Mutating a nanobody against a DUF5615 protein

The target is a DUF5615 domain-containing protein from Chromatiales: MKVLCDVHMPYRLVNQRRERGVDATHVNRILDGSETKDSEVAAFADANAMVLISKDRDFRDSHFLSGTPARLLRVTLGNLSNTALLALFEEHWDALACALAESPRYVELDSGGVIVFETTAHRTSW

The starting binder is a nanobody, numbered sequentially along its chain: QVQLVESGGGLVQAGGSLRLSCAASGSISRIFFMGWYRQAPGKERELVAAIALRRGITYYADSVKGRFTISRDNAKNTVYLQMNSLKPEDTAVYYCAALLRYRARMYWGQGTQVTVSS

Predicted complex (target, then binder):
Amino acid sequence: MKVLCDVHMPYRLVNQRRERGVDATHVNRILDGSETKDSEVAAFADANAMVLISKDRDFRDSHFLSGTPARLLRVTLGNLSNTALLALFEEHWDALACALAESPRYVELDSGGVIVFETTAHRTSW
Amino acid sequence: QVQLVESGGGLVQAGGSLRLSCAASGSISRIFFMGWYRQAPGKERELVAAIALRRGITYYADSVKGRFTISRDNAKNTVYLQMNSLKPEDTAVYYCAALLRYRARMYWGQGTQVTVSS
């Protein structure tokens, strides 16, 4: 499984997942960091068959409206310490990885755990 | 709009070296990312090396670290992949790819074959 963390995710998370054998990177390490537009991040993730990890609601909106990024994990936690965030990812990774093995897929992670959403077909108005 | 043209592929013995080139033309001032991908028969296409052009940040897949080097020329419209210590597992079609500012898609070259014989 390949993972791309957006600019707001900590480097410690990328490093933790790599230590567990995950092919993980960060937009600061492979793209233009915060100067990379959301649509460009999503296009890169999809071209590389990556799961995008983000806190940003705009990626959720584009996933459902436009189908990109095709695989999205949204962290819906507020101001959480890096240590607490890493502990949640350690606890729930097997469930996250299982859910995000399919594409398209939208998943949320909060303090209560993993929430998996069905991806609906693109709705067409007449 | 951008066109990407790869060159430098070929047949080489294991342990040998090749240098791939990717020449970009068209709207090249908008290019901010260039990468080399490869696809072996029956496998998915994988990113092997990339460069973010603004800051010159390089990325390498673990399978090629220490053996492959991505670089660009002074004109910033050509990138190279220096491939050293080649292994039969490196046999694939190699593709150049680019991302442009204000475009939500990856642009691809047509690919160049690299074959590493034992």

Every structure and outcome here is a computational prediction, with no laboratory measurement behind it.

With the binder's threonine 58 to asparagine, is the candidate predicted to hold the target more firmly?

Result: No, about as firmly as before. Thr58, in CDR2, only grazes target Arg29, and asparagine finds no lasting partner. Binder Arg55 gains contact with target Asp32, while binder Ile57 loses Arg29. The starting sequence remains the working design.

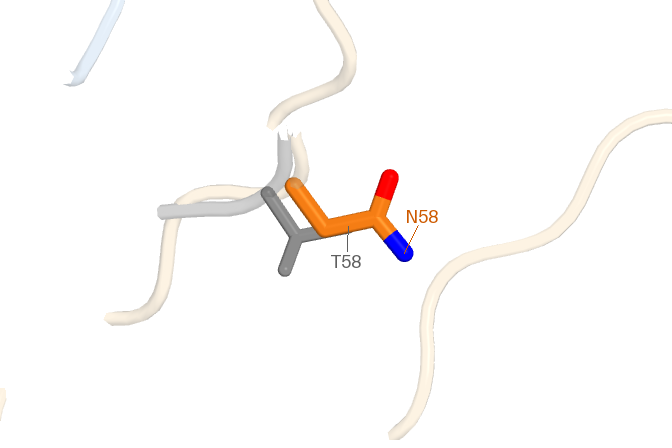
Threonine 58 to asparagine, with the old side chain gray and the new one orange; target residues, blue in close-ups, are too distant to appear here. These views use one predicted model apiece and draw its polar contacts as dashes; only those that persist from model to model count as bonds in the text.

Does isoleucine 57 to lysine, in CDR2, hurt predicted binding?

Result: Yes, badly, and the mutation is dropped. Ile57 rests against target Arg29, whereas the candidate has no reliable placement on the target. Lysine may be repelled by that arginine and pack less well than a branched hydrocarbon.

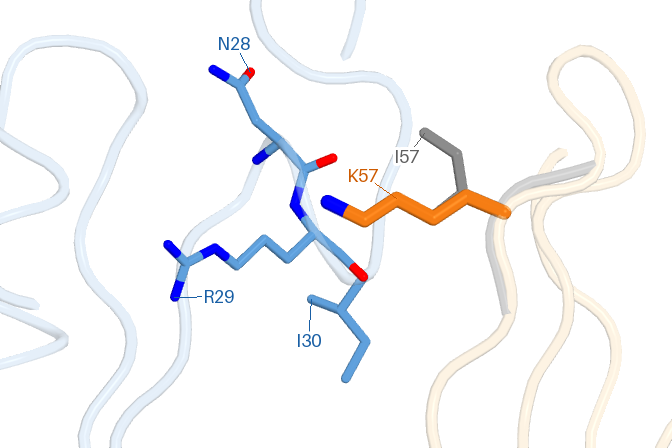
Isoleucine 57 to lysine, overlaid on the earlier pose, with target Asn28, Arg29 and Ile30.

Is a candidate with leucine 99 to serine and arginine 105 to leucine, both in CDR3, predicted to be stronger, weaker or unchanged?

Result: Much weaker, so neither is kept. Leu99 lies against target Phe44, while Arg105 just brushes Ala43. No dependable complex emerges. Losing leucine's hydrophobic contact is a plausible cause, but the two effects cannot be separated.

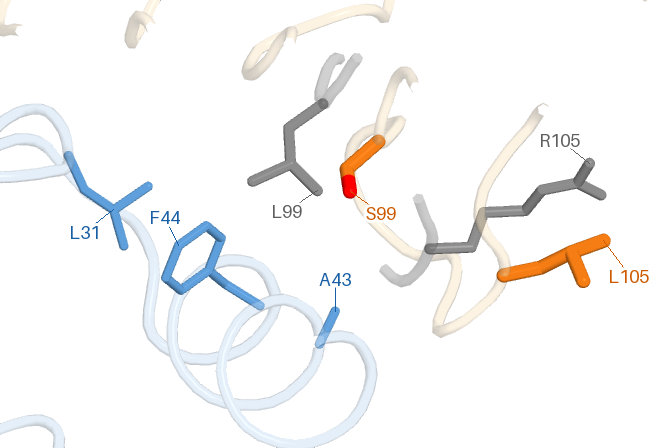
Leucine 99 to serine and arginine 105 to leucine, with target Leu31, Ala43 and Phe44.

What is the predicted effect on binding of phenylalanine 32 to serine with methionine 106 to phenylalanine?

Result: Positive, and this becomes the working design. In CDR1, Phe32 presses against target Asp32, Thr36 and Glu40, a polar setting for a greasy ring; Ser32 instead hydrogen-bonds to Glu40. In CDR3, Phe106 keeps methionine's contacts with target Phe44 and Ala47, where an aromatic ring may fit better. Either mutation could account for the gain.

Other binder residues adjust. Arg55 gains packing and a backbone hydrogen bond with target Asp32, and Leu99 trades Phe44 for Glu40. Arg101 loses its salt bridge to Asp32 and its hydrogen bond to the Glu35 backbone.

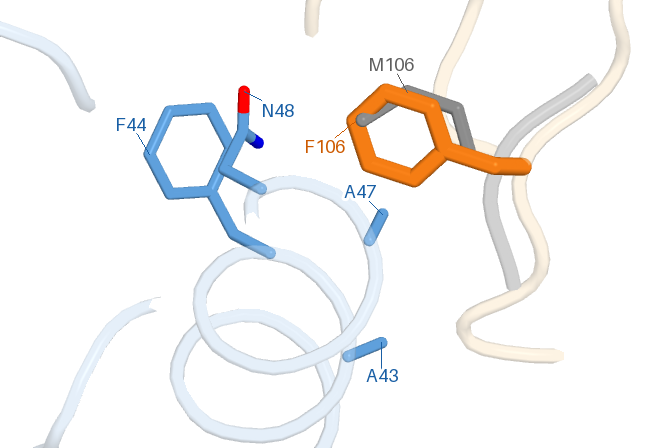
Methionine 106 to phenylalanine, with target Ala43, Phe44, Ala47 and Asn48.

Would leucine 99 to serine with arginine 101 to leucine give a firmer predicted grip?

Result: No, a far looser one, and both are discarded. These CDR3 residues lie against target Glu40, with Arg101 also near the positive Lys37. The candidate cannot be placed with confidence, so any relief of that repulsion seems outweighed, perhaps by lost packing.

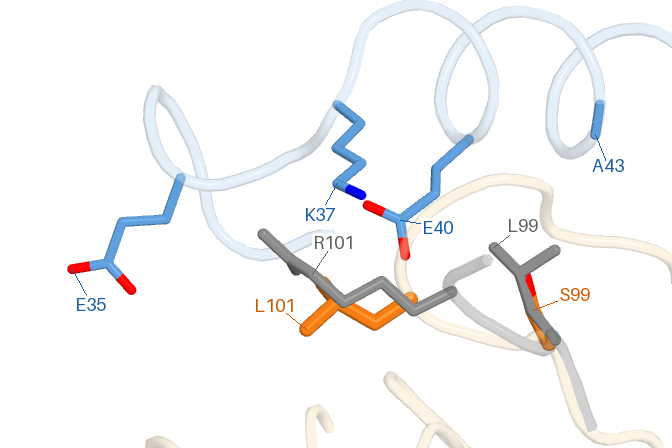
Leucine 99 to serine and arginine 101 to leucine, overlaid on the earlier pose, with target Glu35, Lys37, Glu40 and Ala43.

Is alanine 52 to threonine, in CDR2, expected to harm binding?

Result: Yes, severely, so alanine stays. Its methyl group meets Leu31 in a target loop, while the threonine candidate has no trustworthy pose. A larger, partly polar side chain may suit this hydrophobic spot poorly.

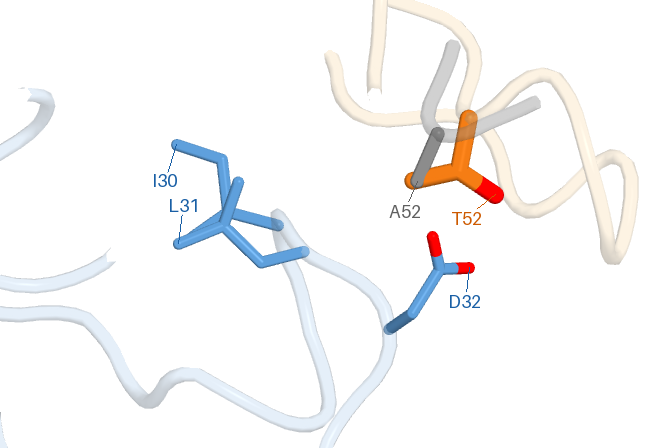
Alanine 52 to threonine, overlaid on the earlier pose, with target Ile30, Leu31 and Asp32.

How does the prediction class isoleucine 57 to lysine in the current working design: stronger, weaker or unchanged?

Result: Much weaker, and again it is dropped. Ile57 still leans on target Arg29, and lysine again leaves the pose uncertain. The mutations at binder positions 32 and 106 do not rescue it.

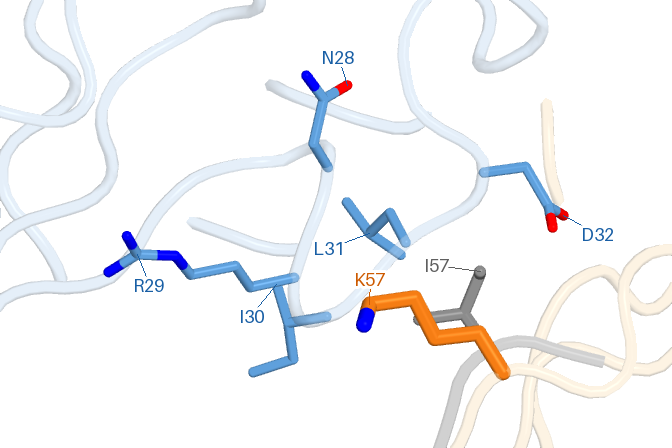
Isoleucine 57 to lysine, overlaid on the earlier pose, with target Asn28 through Asp32.

What does alanine 52 to tyrosine with arginine 54 to histidine do to predicted binding?

Result: The effect is strongly negative, and neither is kept. Ala52 touches target Leu31, while Arg54, also in CDR2, lies against Asp32 and forms a salt bridge with Glu35. No convincing complex forms. Tyrosine may crowd the site, and the shorter, mostly neutral histidine is a poor substitute in a salt bridge.

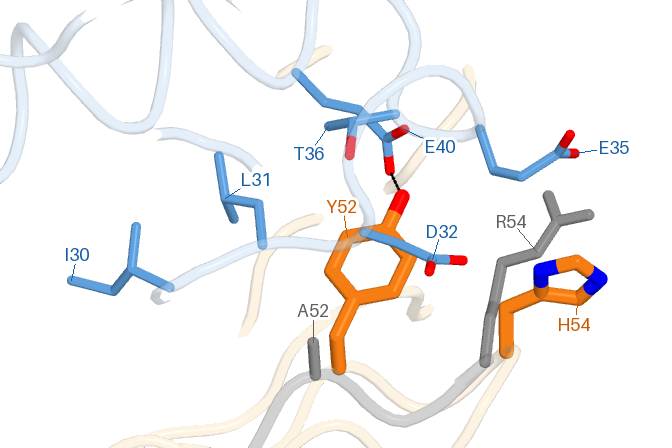
Alanine 52 to tyrosine and arginine 54 to histidine, with target Ile30, Leu31, Asp32, Glu35, Thr36 and Glu40.

With leucine 53 to isoleucine, would the modelled binder hold on more firmly?

Result: No, about as firmly, so leucine stays. Both side chains at this CDR2 position only skim target Asp32, which probably leaves little for a change of shape to affect.

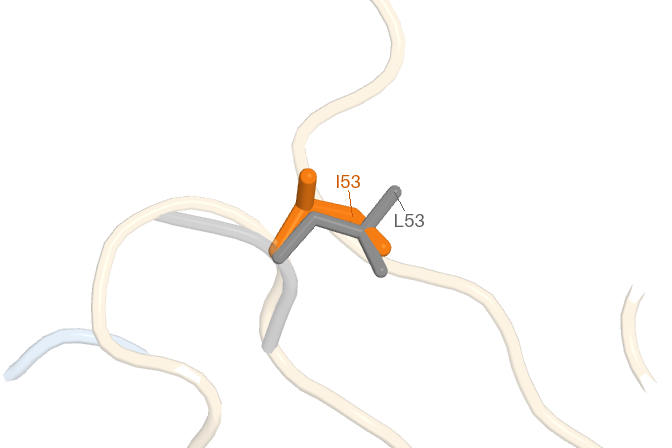
Leucine 53 to isoleucine, with no target residue near enough to draw.

Does serine 32 to tyrosine with leucine 99 to lysine hurt predicted binding?

Result: Yes, greatly, and both are discarded. Ser32 hydrogen-bonds to target Glu40, and Leu99 rests against the same residue. Although lysine could in principle pair with glutamate, the candidate finds no reliable pose. Added bulk or the loss of leucine's hydrophobic surface could be responsible.

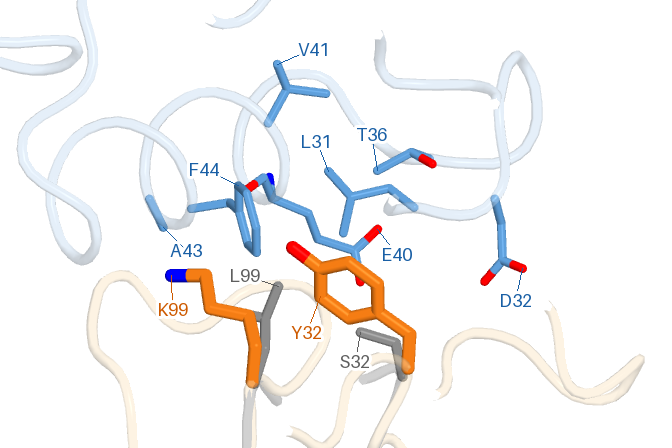
Serine 32 to tyrosine and leucine 99 to lysine, overlaid on the earlier pose, with target residues including Glu40 and Phe44.

Stronger, weaker or unchanged: what is predicted for arginine 54 to asparagine with isoleucine 57 to leucine?

Result: Far weaker, so the working design stands. Asparagine cannot reproduce Arg54's salt bridge to target Glu35, and leucine branches differently from the isoleucine that meets Arg29. The pose becomes uncertain, and either change may contribute.

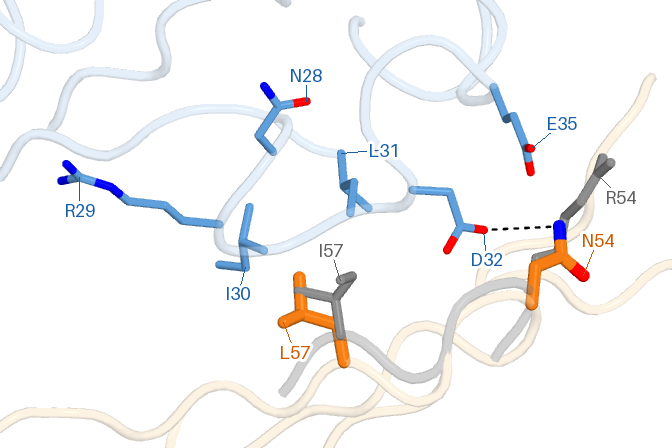
Arginine 54 to asparagine and isoleucine 57 to leucine, with target Asn28 through Asp32 and Glu35.

How does leucine 53 to isoleucine with arginine 54 to lysine affect predicted binding?

Result: Neutral, and the pair is not adopted. Position 53 stays marginal. Lys54 preserves the salt bridge to target Glu35 and the contact with Asp32, adding packing on Glu35 and a backbone hydrogen bond to Asp32. A long, positive side chain appears sufficient here.

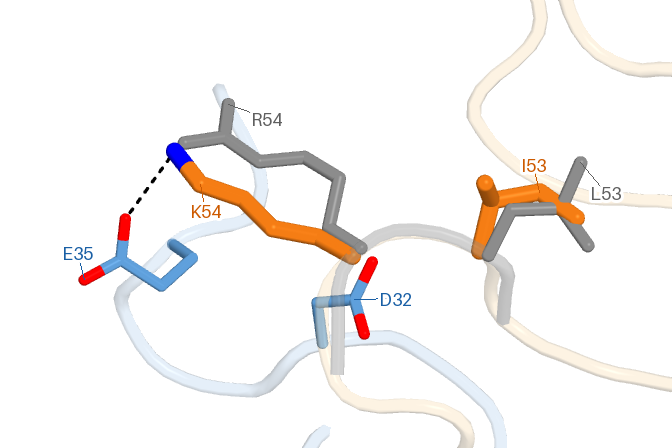
Leucine 53 to isoleucine and arginine 54 to lysine, with target Asp32 and Glu35.

Would leucine 53 to glycine tighten the predicted hold on the target?

Result: No, it stays about the same, and leucine is retained. Glycine, too, only grazes target Asp32. Binder Arg55 swaps its packing and backbone hydrogen bond with Asp32 for a salt bridge, Arg54 stops packing there, and Arg101 regains the target's Glu35 backbone. The side chain at 53 seems dispensable.

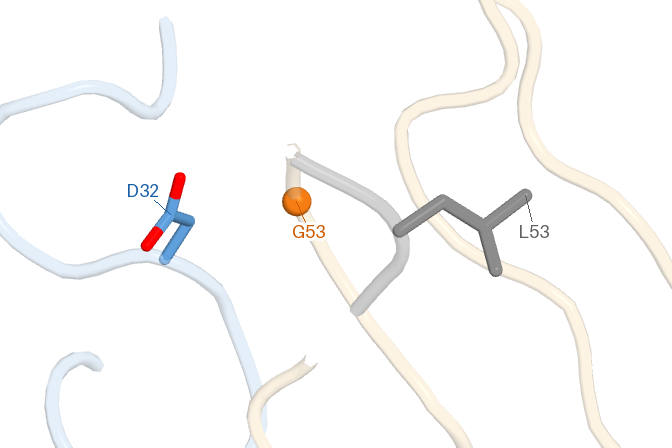
Leucine 53 to glycine, with target Asp32.

Is arginine 55 to tyrosine with isoleucine 57 to leucine expected to damage binding?

Result: Yes, heavily, so neither is kept. Arg55, in CDR2, lies against target Asp32 and Glu35, with a backbone hydrogen bond to Asp32, and Ile57 meets Arg29. The candidate has no credible placement. Removing a positive charge beside an acidic loop may be costly, but leucine 57 is equally suspect.

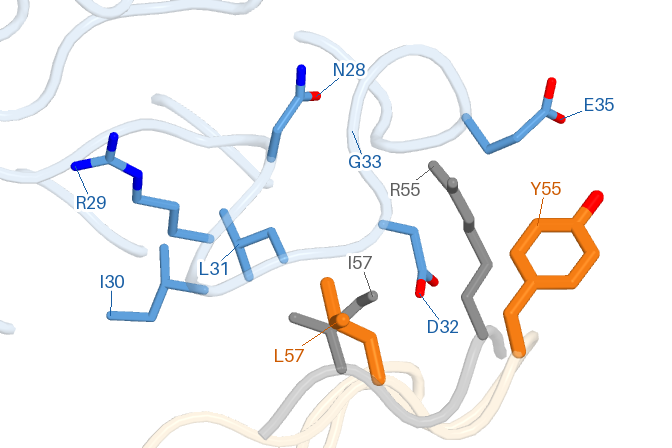
Arginine 55 to tyrosine and isoleucine 57 to leucine, with target Asn28 through Gly33 and Glu35.

Does arginine 103 to aspartate, in CDR3, make a predicted stronger binder, a weaker one or no change?

Result: A stronger binder, which becomes the working design. Neither side chain makes lasting contact with the target, so the contacts do not explain the gain. Reversing one charge in this arginine-rich loop might steady its shape.

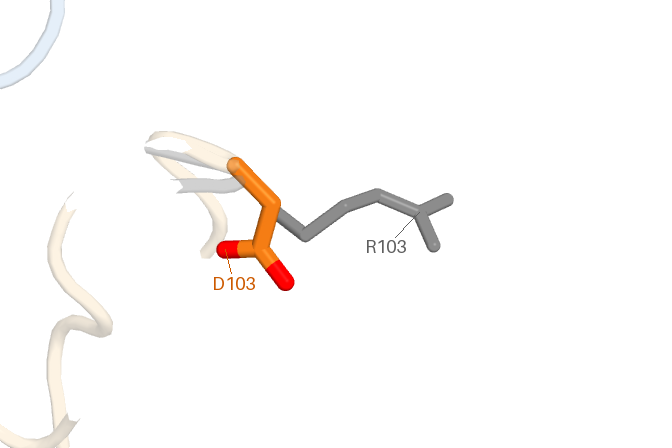
Arginine 103 to aspartate, with no target residue near enough to draw.

What is the predicted effect on binding of alanine 52 to threonine with isoleucine 57 to lysine?

Result: Strongly negative, and both are dropped. Thr52 keeps target Leu31 and adds packing and a hydrogen bond with Asp32. Lys57 gives up Arg29 and hydrogen-bonds to the target's Asn28 backbone. Meanwhile, binder Arg54 and Arg55 both lose backbone hydrogen bonds to Asp32. The new bonds seem to come at the cost of CDR2's overall fit.

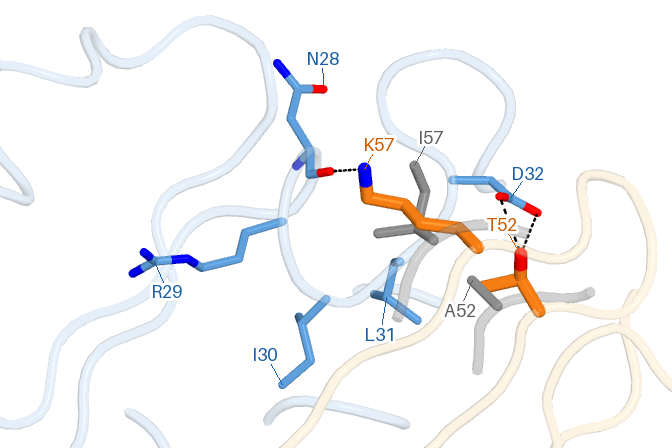
Alanine 52 to threonine and isoleucine 57 to lysine, with target Asn28 through Asp32.

With leucine 100 to arginine and arginine 101 to tryptophan, is the binder predicted to hold on more firmly?

Result: Yes, and both CDR3 mutations join the working design. Leu100 only brushes target Glu40, and Arg100 has no steady partner. Trp101 packs against target Lys37 and Glu40 as arginine does, but puts a broad ring beside Lys37 in place of a like charge. That may explain the gain, though neither mutation is tested alone. Binder Arg55 loses a salt bridge to Glu35, and Tyr102 loses contact with Lys37.

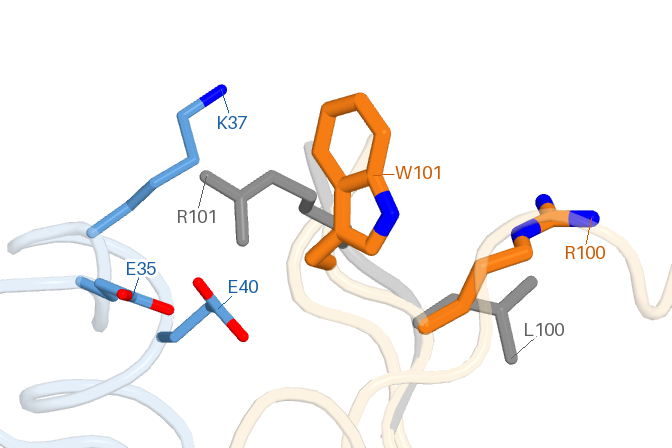
Leucine 100 to arginine and arginine 101 to tryptophan, with target Glu35, Lys37 and Glu40.

This candidate is the best overall, with a confidently modelled interface and far better predicted binding than the start. It carries Ser32, Arg100, Trp101, Asp103 and Phe106: QVQLVESGGGLVQAGGSLRLSCAASGSISRISFMGWYRQAPGKERELVAAIALRRGITYYADSVKGRFTISRDNAKNTVYLQMNSLKPEDTAVYYCAALRWYDARFYWGQGTQVTVSS

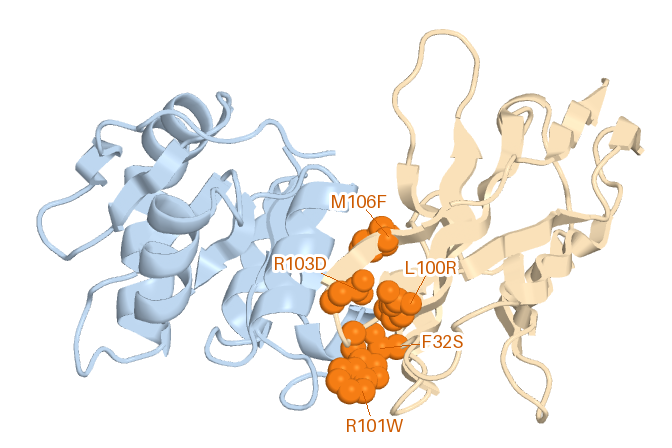
The whole final complex, with the target pale blue, the binder pale orange and side chains that differ from the start as orange spheres.

The predictions favor hydrophobic side chains against the target's Ile30, Leu31, Phe44 and Ala47. The binder supplies Leu47 and Tyr59 at Ile30, a small Ala52 at Leu31, Phe33 across Leu31 and Phe44, and Phe106 at Phe44 and Ala47. Binder Tyr37 hydrogen-bonds to target Asn48 and binder Asp62 pairs with Arg18, though neither is varied.

At the target's acidic Asp32, Glu35 and Glu40, the favored design places Arg54 and Arg55, with lysine tolerated at 54. A small, polar Ser32 and a hydrophobic Leu99 meet Glu40, and an aromatic Trp101 spans Lys37 and Glu40. Of these, Ser32 and Trp101, like Phe106, have support only from paired mutations. Asp103 is favored without steady contact, while binder positions 53 and 58 tolerate the changes tried.

The predictions argue most directly against threonine at 52 and lysine at 57, where isoleucine is preferred beside target Arg29. With less certainty, since the evidence comes from pairs, they also argue against tyrosine at 52, leucine at 57, replacing Leu99, and removing the positive charge at 54 or 55.